# Editing a minibinder against an AMP-activated protein kinase glycogen-binding domain-containing protein

The target is an AMP-activated protein kinase glycogen-binding domain-containing protein from a Gemmatimonadota bacterium.

Target sequence: MRNPTPRRPPTWDPVQRGRAPAAADGEATLAPQIEIRPAGDRGVRLLVRAPGASSVELAADFTDWHPVMLERVMEEGAWQLLLPVASGLHRLNVRIDGGKWIAPAGTTRSADEFGSEVGIVAVP

Starting binder: SEEEERIREYYFKILREYERLERIYYEMKRRGANGEILSLMEIALRYLKSELRYYEFMLREFEEQ

Backbone model:
């Protein structure tokens, strides 16, 4: 009997593990939010909103998982990174002020085999 | 820690798989293997390398703590 879905509680389901926990709303309002915008020949513009942050870093499959500093932009609490990224699904984490690497809001969250979360984004 | 060691063991398992597939790939390429087969192997190698880089990132985070 191979009935994986309704009947094996999904504590290890990446989608459910990748969602924000049913934590206090205050923690959810502090989470950084990422948005992907096309940037023509320059690739994509990754925009991260992190009010009050002094630094924002990105680590992603397209950076070979090496941290990259985002640059602060004129808009309050906004940070950007402009770079070439291939079309498709990509995994990423962000880090605010040298803290913990997290899957930001605006991504589909997924957990690896050891429970660590990454954010999944689609790049057109 | 036990968590870190389990991740490290998994990382080396993937590394060995990558190295084995890479050796097979280059031997088949040298012998003139079918391009479609080589392309599928390239996709698999890229996938394994991406996983290696991710777990290297995780292990670096344990060392920084």
């Amino acid at each position: 009997m191979r009935n994986p879905t309704p009947r094996r509680p999904p504590t290890w389901d990446p989608v459910q593990r990748g969602r924000a926990p049913a934590a206090a709303d205050g923690e959810a309002t502090l989470a950084p939010q990422i948005e992907i915008r096309p940037a023509g020949d320059r690739g994509v513009r990754l925009l991260v909103r992190a009010p009050g942050a002094s630094s924002v870093e990105l680590a992603a499959d397209f950076t070979d998982w090496h941290p990259v500093m985002l640059e602060r932009v004129m808009e309050e609490g906004a940070w950007q990174l402009l770079l070439p990224v291939a079309s498709g699904l990509h995994r990423l984490n962000v880090r605010i002020d040298g803290g913990k690497w997290i899957a930001p809001a605006g991504t589909t969250r997924s957990a690896d085999e050891f429970g660590s979360e990454v954010g999944i984004v689609a790049v057109p | 820690s036990e968590e870190e060691e389990r991740i490290r063991e998994y990382y080396f398992k993937i590394l060995r798989e990558y190295e084995r597939l890479e050796r097979i790939y280059y031997e088949m390429k040298r012998r003139g293997a079918n391009g479609e087969i080589l392309s599928l192997m390239e996709i698999a190698l890229r996938y394994l390398k991406s996983e290696l880089r991710y777990y290297e990132f995780m292990l670096r985070e344990f060392e920084e703590q």

All structures and binding effects here are predicted from modelled interfaces, not measured.

## E56Q

Owing to E56Q, the modelled complex weakens relative to the starting design, our reference. Neither glutamate nor glutamine at this position on binder helix 2 makes steady target contact. Elsewhere, binder Arg53 and Glu61 gain contacts with target Asp64 and Arg95, so the interface does not explain the decline.

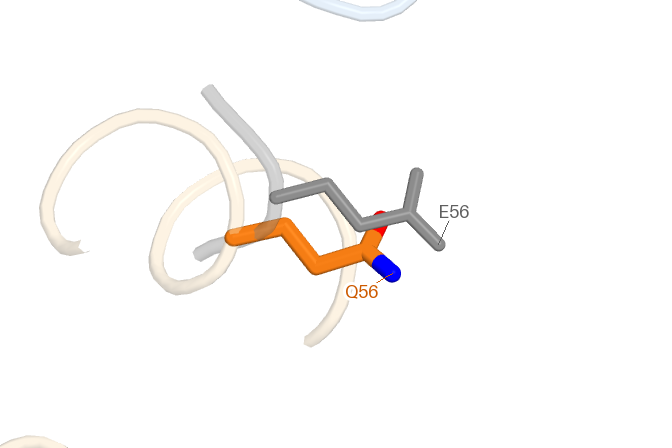
E56Q, with the old side chain gray and the new orange; target residues, otherwise blue, are too distant to appear. In every panel, a dashed line is a polar contact in that particular model; the text goes by what most predictions agree on, which may be fewer bonds.

## K49R

Once K49R is in the sequence, predicted affinity is essentially unchanged. This helix 2 position keeps its positive charge, and neither side chain engages the target. The reference stays.

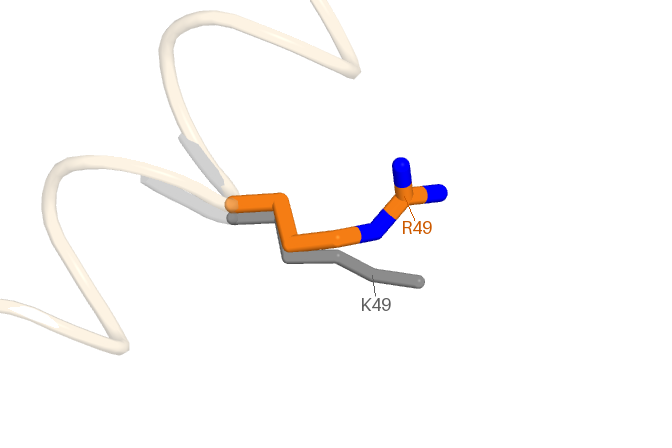
K49R, with no target residue near enough to draw.

## R53E, R60Q and E61I

The prediction for R53E, R60Q and E61I reads: probably a far worse binder. Binder Glu53 puts a negative charge beside target Asp64, suggesting repulsion. Gln60 loses arginine's hydrogen bond to the target's Trp65 backbone, while Ile61 rests against target Trp101 without glutamate's hydrogen bond. The binder also shifts.

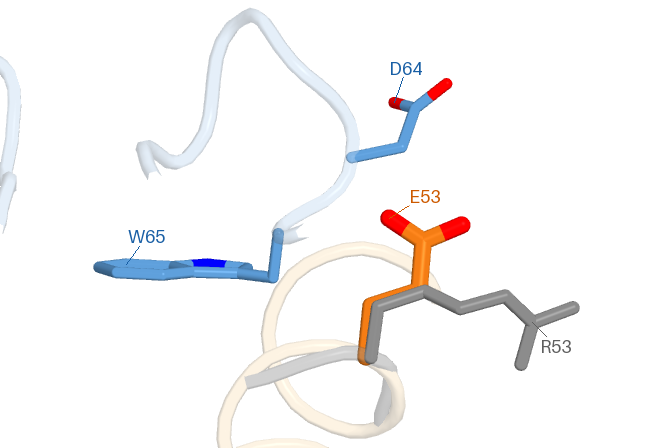
R53E near target Asp64 and Trp65, with the old binder superposed on the new pose.

## F57L, R60G and E64F

The F57L, R60G, E64F mutant is predicted to bind worse. Binder Phe57 nestles against target Ala59, Trp65 and Trp101, whereas the smaller leucine keeps only Trp101. Gly60 loses the bond to target Trp65, Phe64 loses a marginal contact with target Arg95, and the binder moves. Poorer packing may contribute.

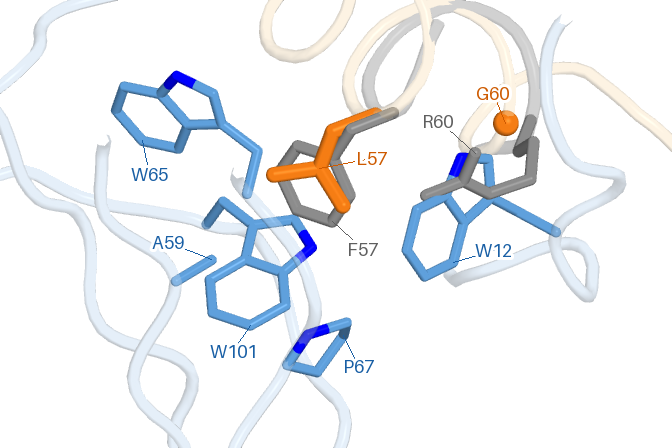
F57L and R60G near target Ala59, Trp65 and Trp101, with the old binder superposed on the new pose.

## R6M, F57V and E61Y

Owing to R6M, F57V and E61Y, the modelled complex weakens greatly. Binder Arg6, on helix 1, only grazes target Phe114, but Phe57 and Glu61 both engage target Trp101. Valine may be too small to replace the ring, although this mutant cannot be placed reliably enough to tell.

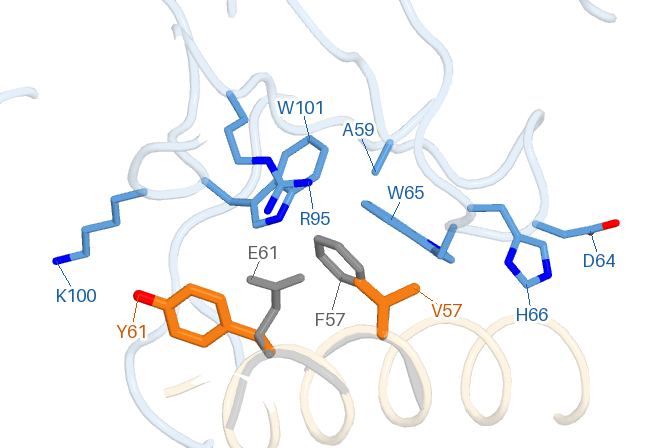
E61Y and F57V superposed on the reference pose, near target Ala59, Trp65, Arg95 and Trp101.

## I7S

Once I7S is in the sequence, predicted affinity is far lower. Ile7 on binder helix 1 lies against target Phe114; with a small, polar serine there, no dependable binding arrangement emerges. This lone edit suggests that the hydrophobic contact is an anchor.

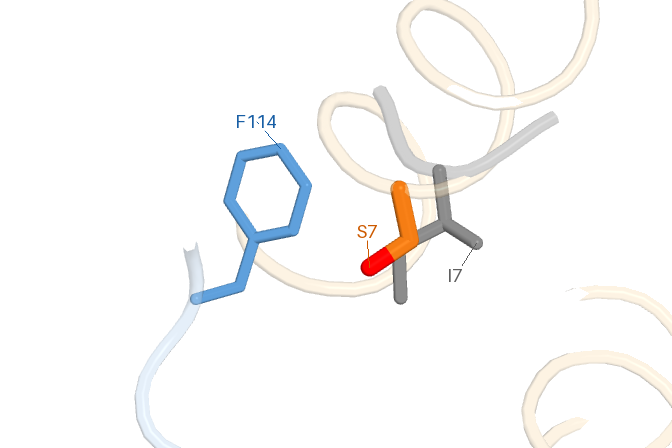
I7S beside target Phe114.

## E3K, R60V and E64L

For E3K, R60V and E64L, the forecast is a worse binder. Binder Lys3 lies against target Phe114 and hydrogen-bonds to its backbone, where glutamate hardly reaches. That gain may be outweighed by losses: binder positions 60, 64 and 58 let go of target Trp65, Arg95 and Asp112, respectively.

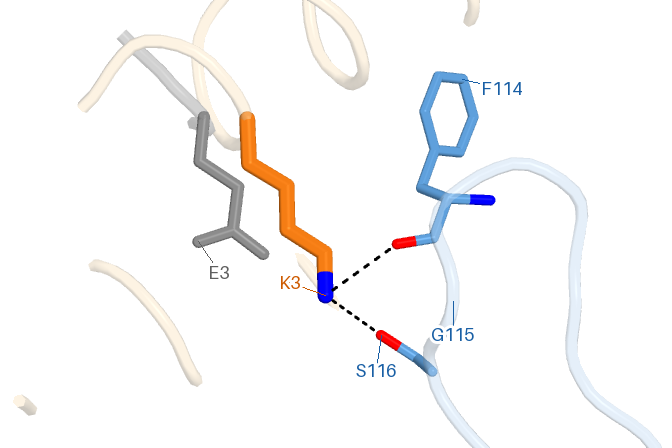
E3K beside target Phe114, Gly115 and Ser116.

## Y55H, R60Q and E61R

The Y55H, R60Q, E61R mutant is expected to bind far worse. Binder Tyr55 hydrogen-bonds to target Glu113 and leans on Phe114, while histidine merely brushes the latter. Gln60 and Arg61 give up hydrogen bonds to target Trp65 and Trp101. Unedited positions also lose contacts, so the damage may be distributed.

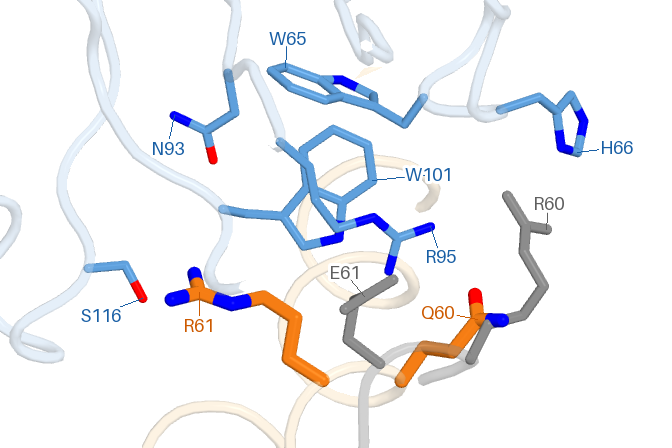
E61R and R60Q near target Trp65, Arg95 and Trp101.

## S50A, R53G and R60A

Owing to S50A, R53G and R60A, the computed complex weakens sharply and its geometry becomes uncertain. The edits remove the binder side chains that hydrogen-bond to target Arg91 and Trp65, and glycine may also destabilize helix 2.

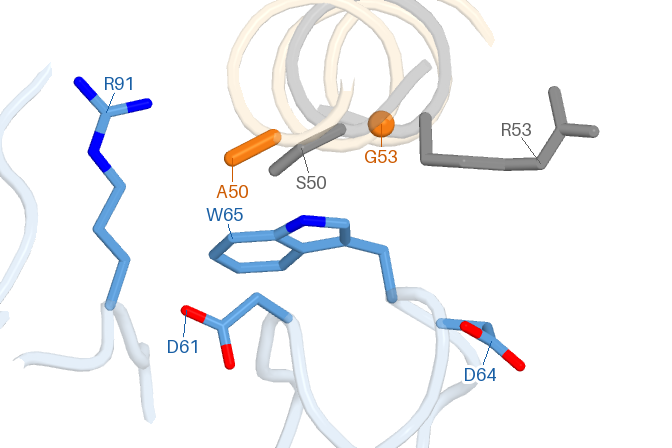
S50A and R53G near target Asp61, Asp64, Trp65 and Arg91.

## E61F

Once E61F is in the sequence, predicted affinity is higher. Binder Phe61 gives up glutamate's hydrogen bond but still meets target Trp101 and now reaches Pro67. Covering these nonpolar rings plausibly pays for that loss, and for binder Arg60 releasing target Trp65. This mutant becomes the reference.

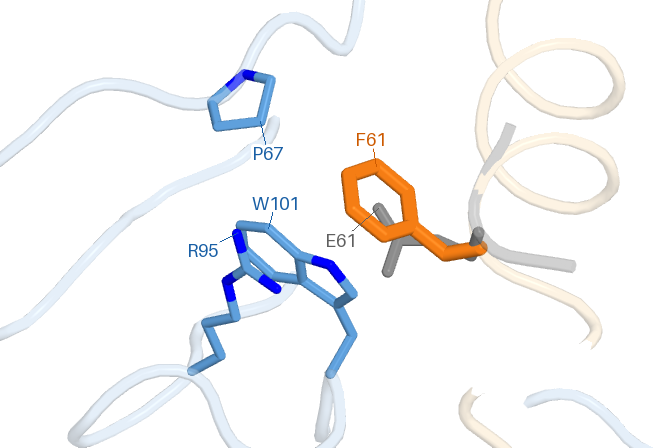
E61F near target Pro67, Arg95 and Trp101.

## R53G

The prediction for R53G: probably a worse binder than the new reference. Binder Arg53 only skims target Asp64 and Trp65, and glycine still skims Trp65, yet the binder shifts. With so little contact lost, glycine's poor helix propensity is a possible cause.

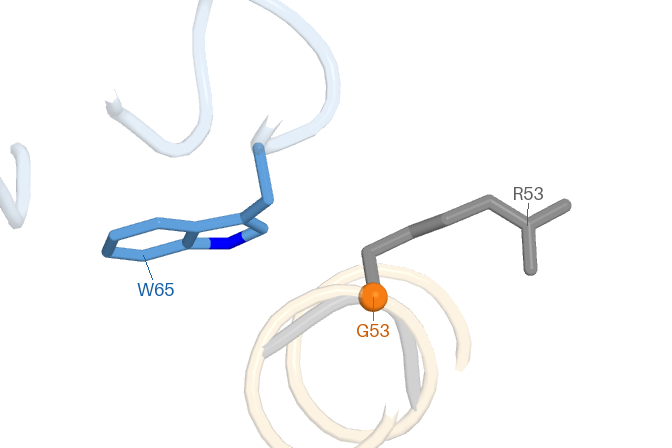
R53G beside target Trp65, with the old binder superposed on the new pose.

## E3L, E51Q and E64R

The E3L, E51Q, E64R mutant is predicted to bind far worse. In the reference, binder Glu51 and Glu64 form salt bridges with target Arg91 and Arg95. Both vanish, and Arg64 brings a like charge near Arg95. These electrostatic costs probably outweigh binder Leu3's closer contact with target Phe114.

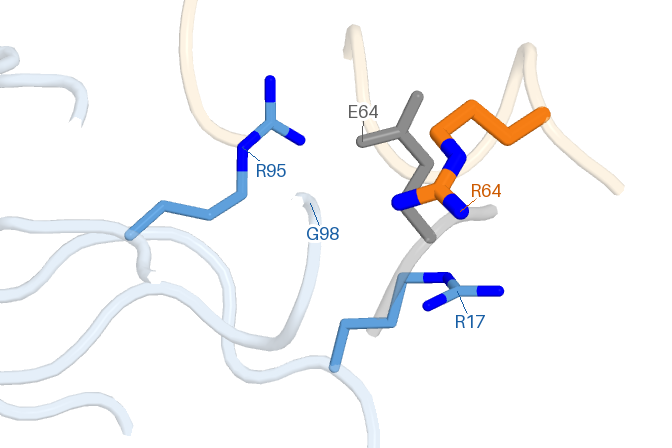
E64R near target Arg17, Arg95 and Gly98, with the old binder superposed on the new pose.

## E51D, F57L and F61E

Owing to E51D, F57L and F61E, the modelled complex weakens. Binder Asp51 preserves the bridge to target Arg91, and Glu61 bonds to the target's Trp101 backbone. However, Leu57 trades target Ala59 and Trp65 for Pro67, and the repositioned binder's Tyr54 releases target Asp112, which may explain the decline.

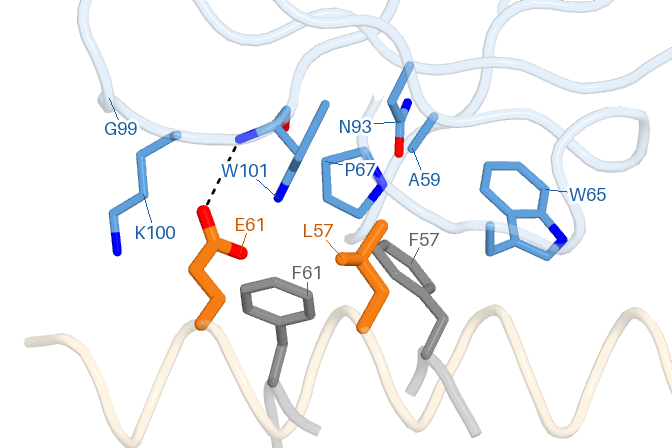
F57L and F61E near target Ala59, Trp65, Pro67, Lys100 and Trp101.

## I7M

Once I7M is in the sequence, predicted affinity is lower. Methionine still contacts target Phe114, while binder Tyr54 moves its packing from target Asp112 to Arg91. Hydrophobicity alone seems insufficient; isoleucine's branched shape may fit better.

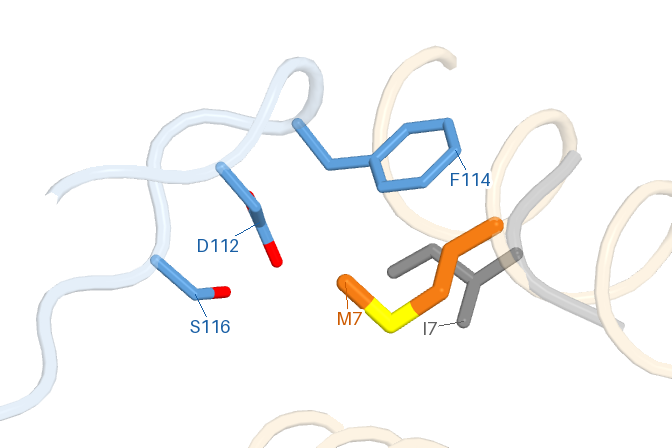
I7M near target Asp112, Phe114 and Ser116.

## R6K, M58R and F61E

For R6K, M58R and F61E, the forecast is a better binder. Binder Arg58 keeps methionine's contact with target Ser116 and adds a hydrogen bond to Asn93, plausibly suiting this polar patch. Lys6, like arginine, only grazes target Phe114. Glu61 retains target Trp101 but not Pro67, and the shifted binder's Arg60 regains its bond to target Trp65.

No edit is isolated here, and all three carry forward into the new reference, undoing E61F.

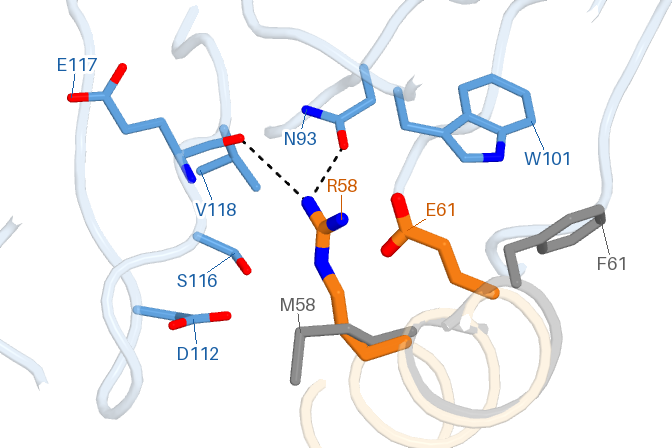
M58R and F61E near target Asn93, Trp101 and Ser116, with the old binder superposed on the new pose.

## E3L

The E3L mutant is expected to bind about as well as the reference. Leucine on binder helix 1 meets target Phe114 more fully than glutamate does, but the extra contact brings no evident benefit. The edit is not kept.

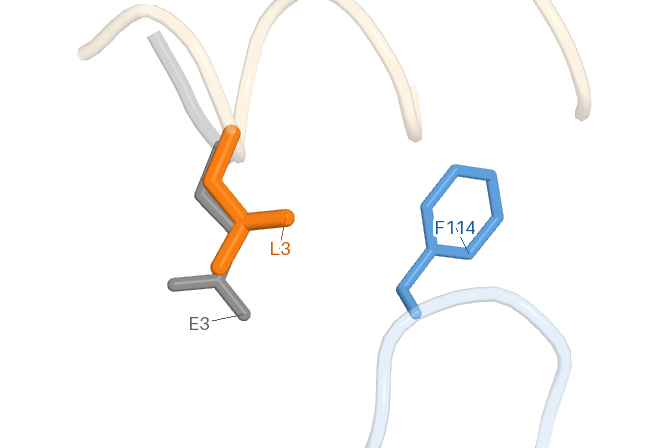
E3L beside target Phe114.

## K49R, E56Q and F57L

Owing to K49R, E56Q and F57L, the computed complex weakens. Binder positions 49 and 56 still make no lasting target contact. Leu57 exchanges target Trp65 and Asn93 for Pro67, the binder shifts, and its Arg60 loses the bond to target Trp65. The missing ring is a plausible cause, but E56Q is also unfavorable alone in the starting design.

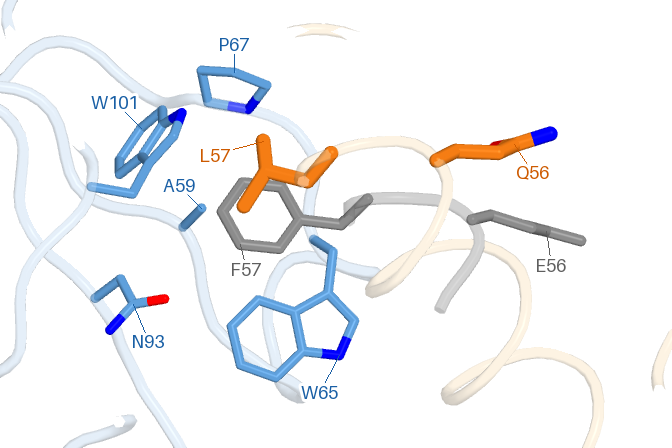
F57L and E56Q, shown with target Ala59, Trp65, Pro67, Asn93 and Trp101.

## The resulting design

The best design overall differs from the start by R6K and M58R. It is predicted to bind better, with a confidently modelled interface.

Final sequence: SEEEEKIREYYFKILREYERLERIYYEMKRRGANGEILSLMEIALRYLKSELRYYEFRLREFEEQ

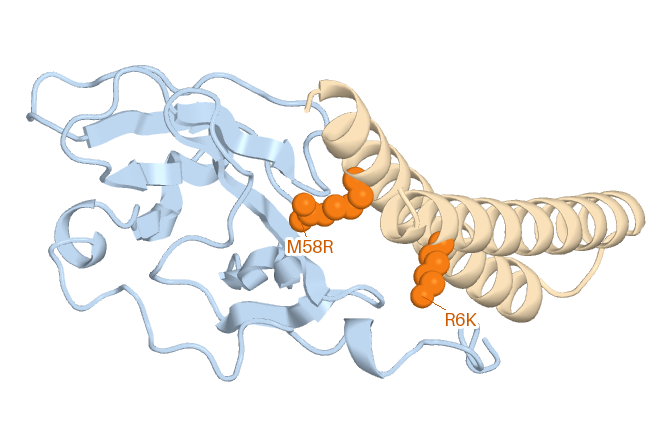
The final complex, with the target pale blue, the binder pale orange and the changed side chains as orange spheres.

## What this target wants

The predictions favor well-fitted nonpolar contacts with the target's aromatic rings. On helix 1, binder Ile7 and Tyr10 meet target Phe114. On helix 2, binder Tyr55 joins them, Phe57 spans target Trp65 and Trp101, and Tyr54 touches target Trp65 while bonding to Asp112. Support for Tyr10 and Tyr54 comes from contacts alone.

Around this core, they favor acidic binder residues at 51 and 64, facing target Arg91 and Arg95. Binder Arg58, tested only alongside other edits, supplies a hydrogen bond to target Asn93. Arg60 supplies one to target Trp65, though that bond appears dispensable. Binder position 61 can meet target Trp101 with glutamate or phenylalanine.

The predictions disfavor serine or methionine at binder position 7, glycine at 53 and glutamine at 56. Combined edits also argue, less directly, against shrinking binder Phe57 or placing like charges beside target Asp64 and Arg95.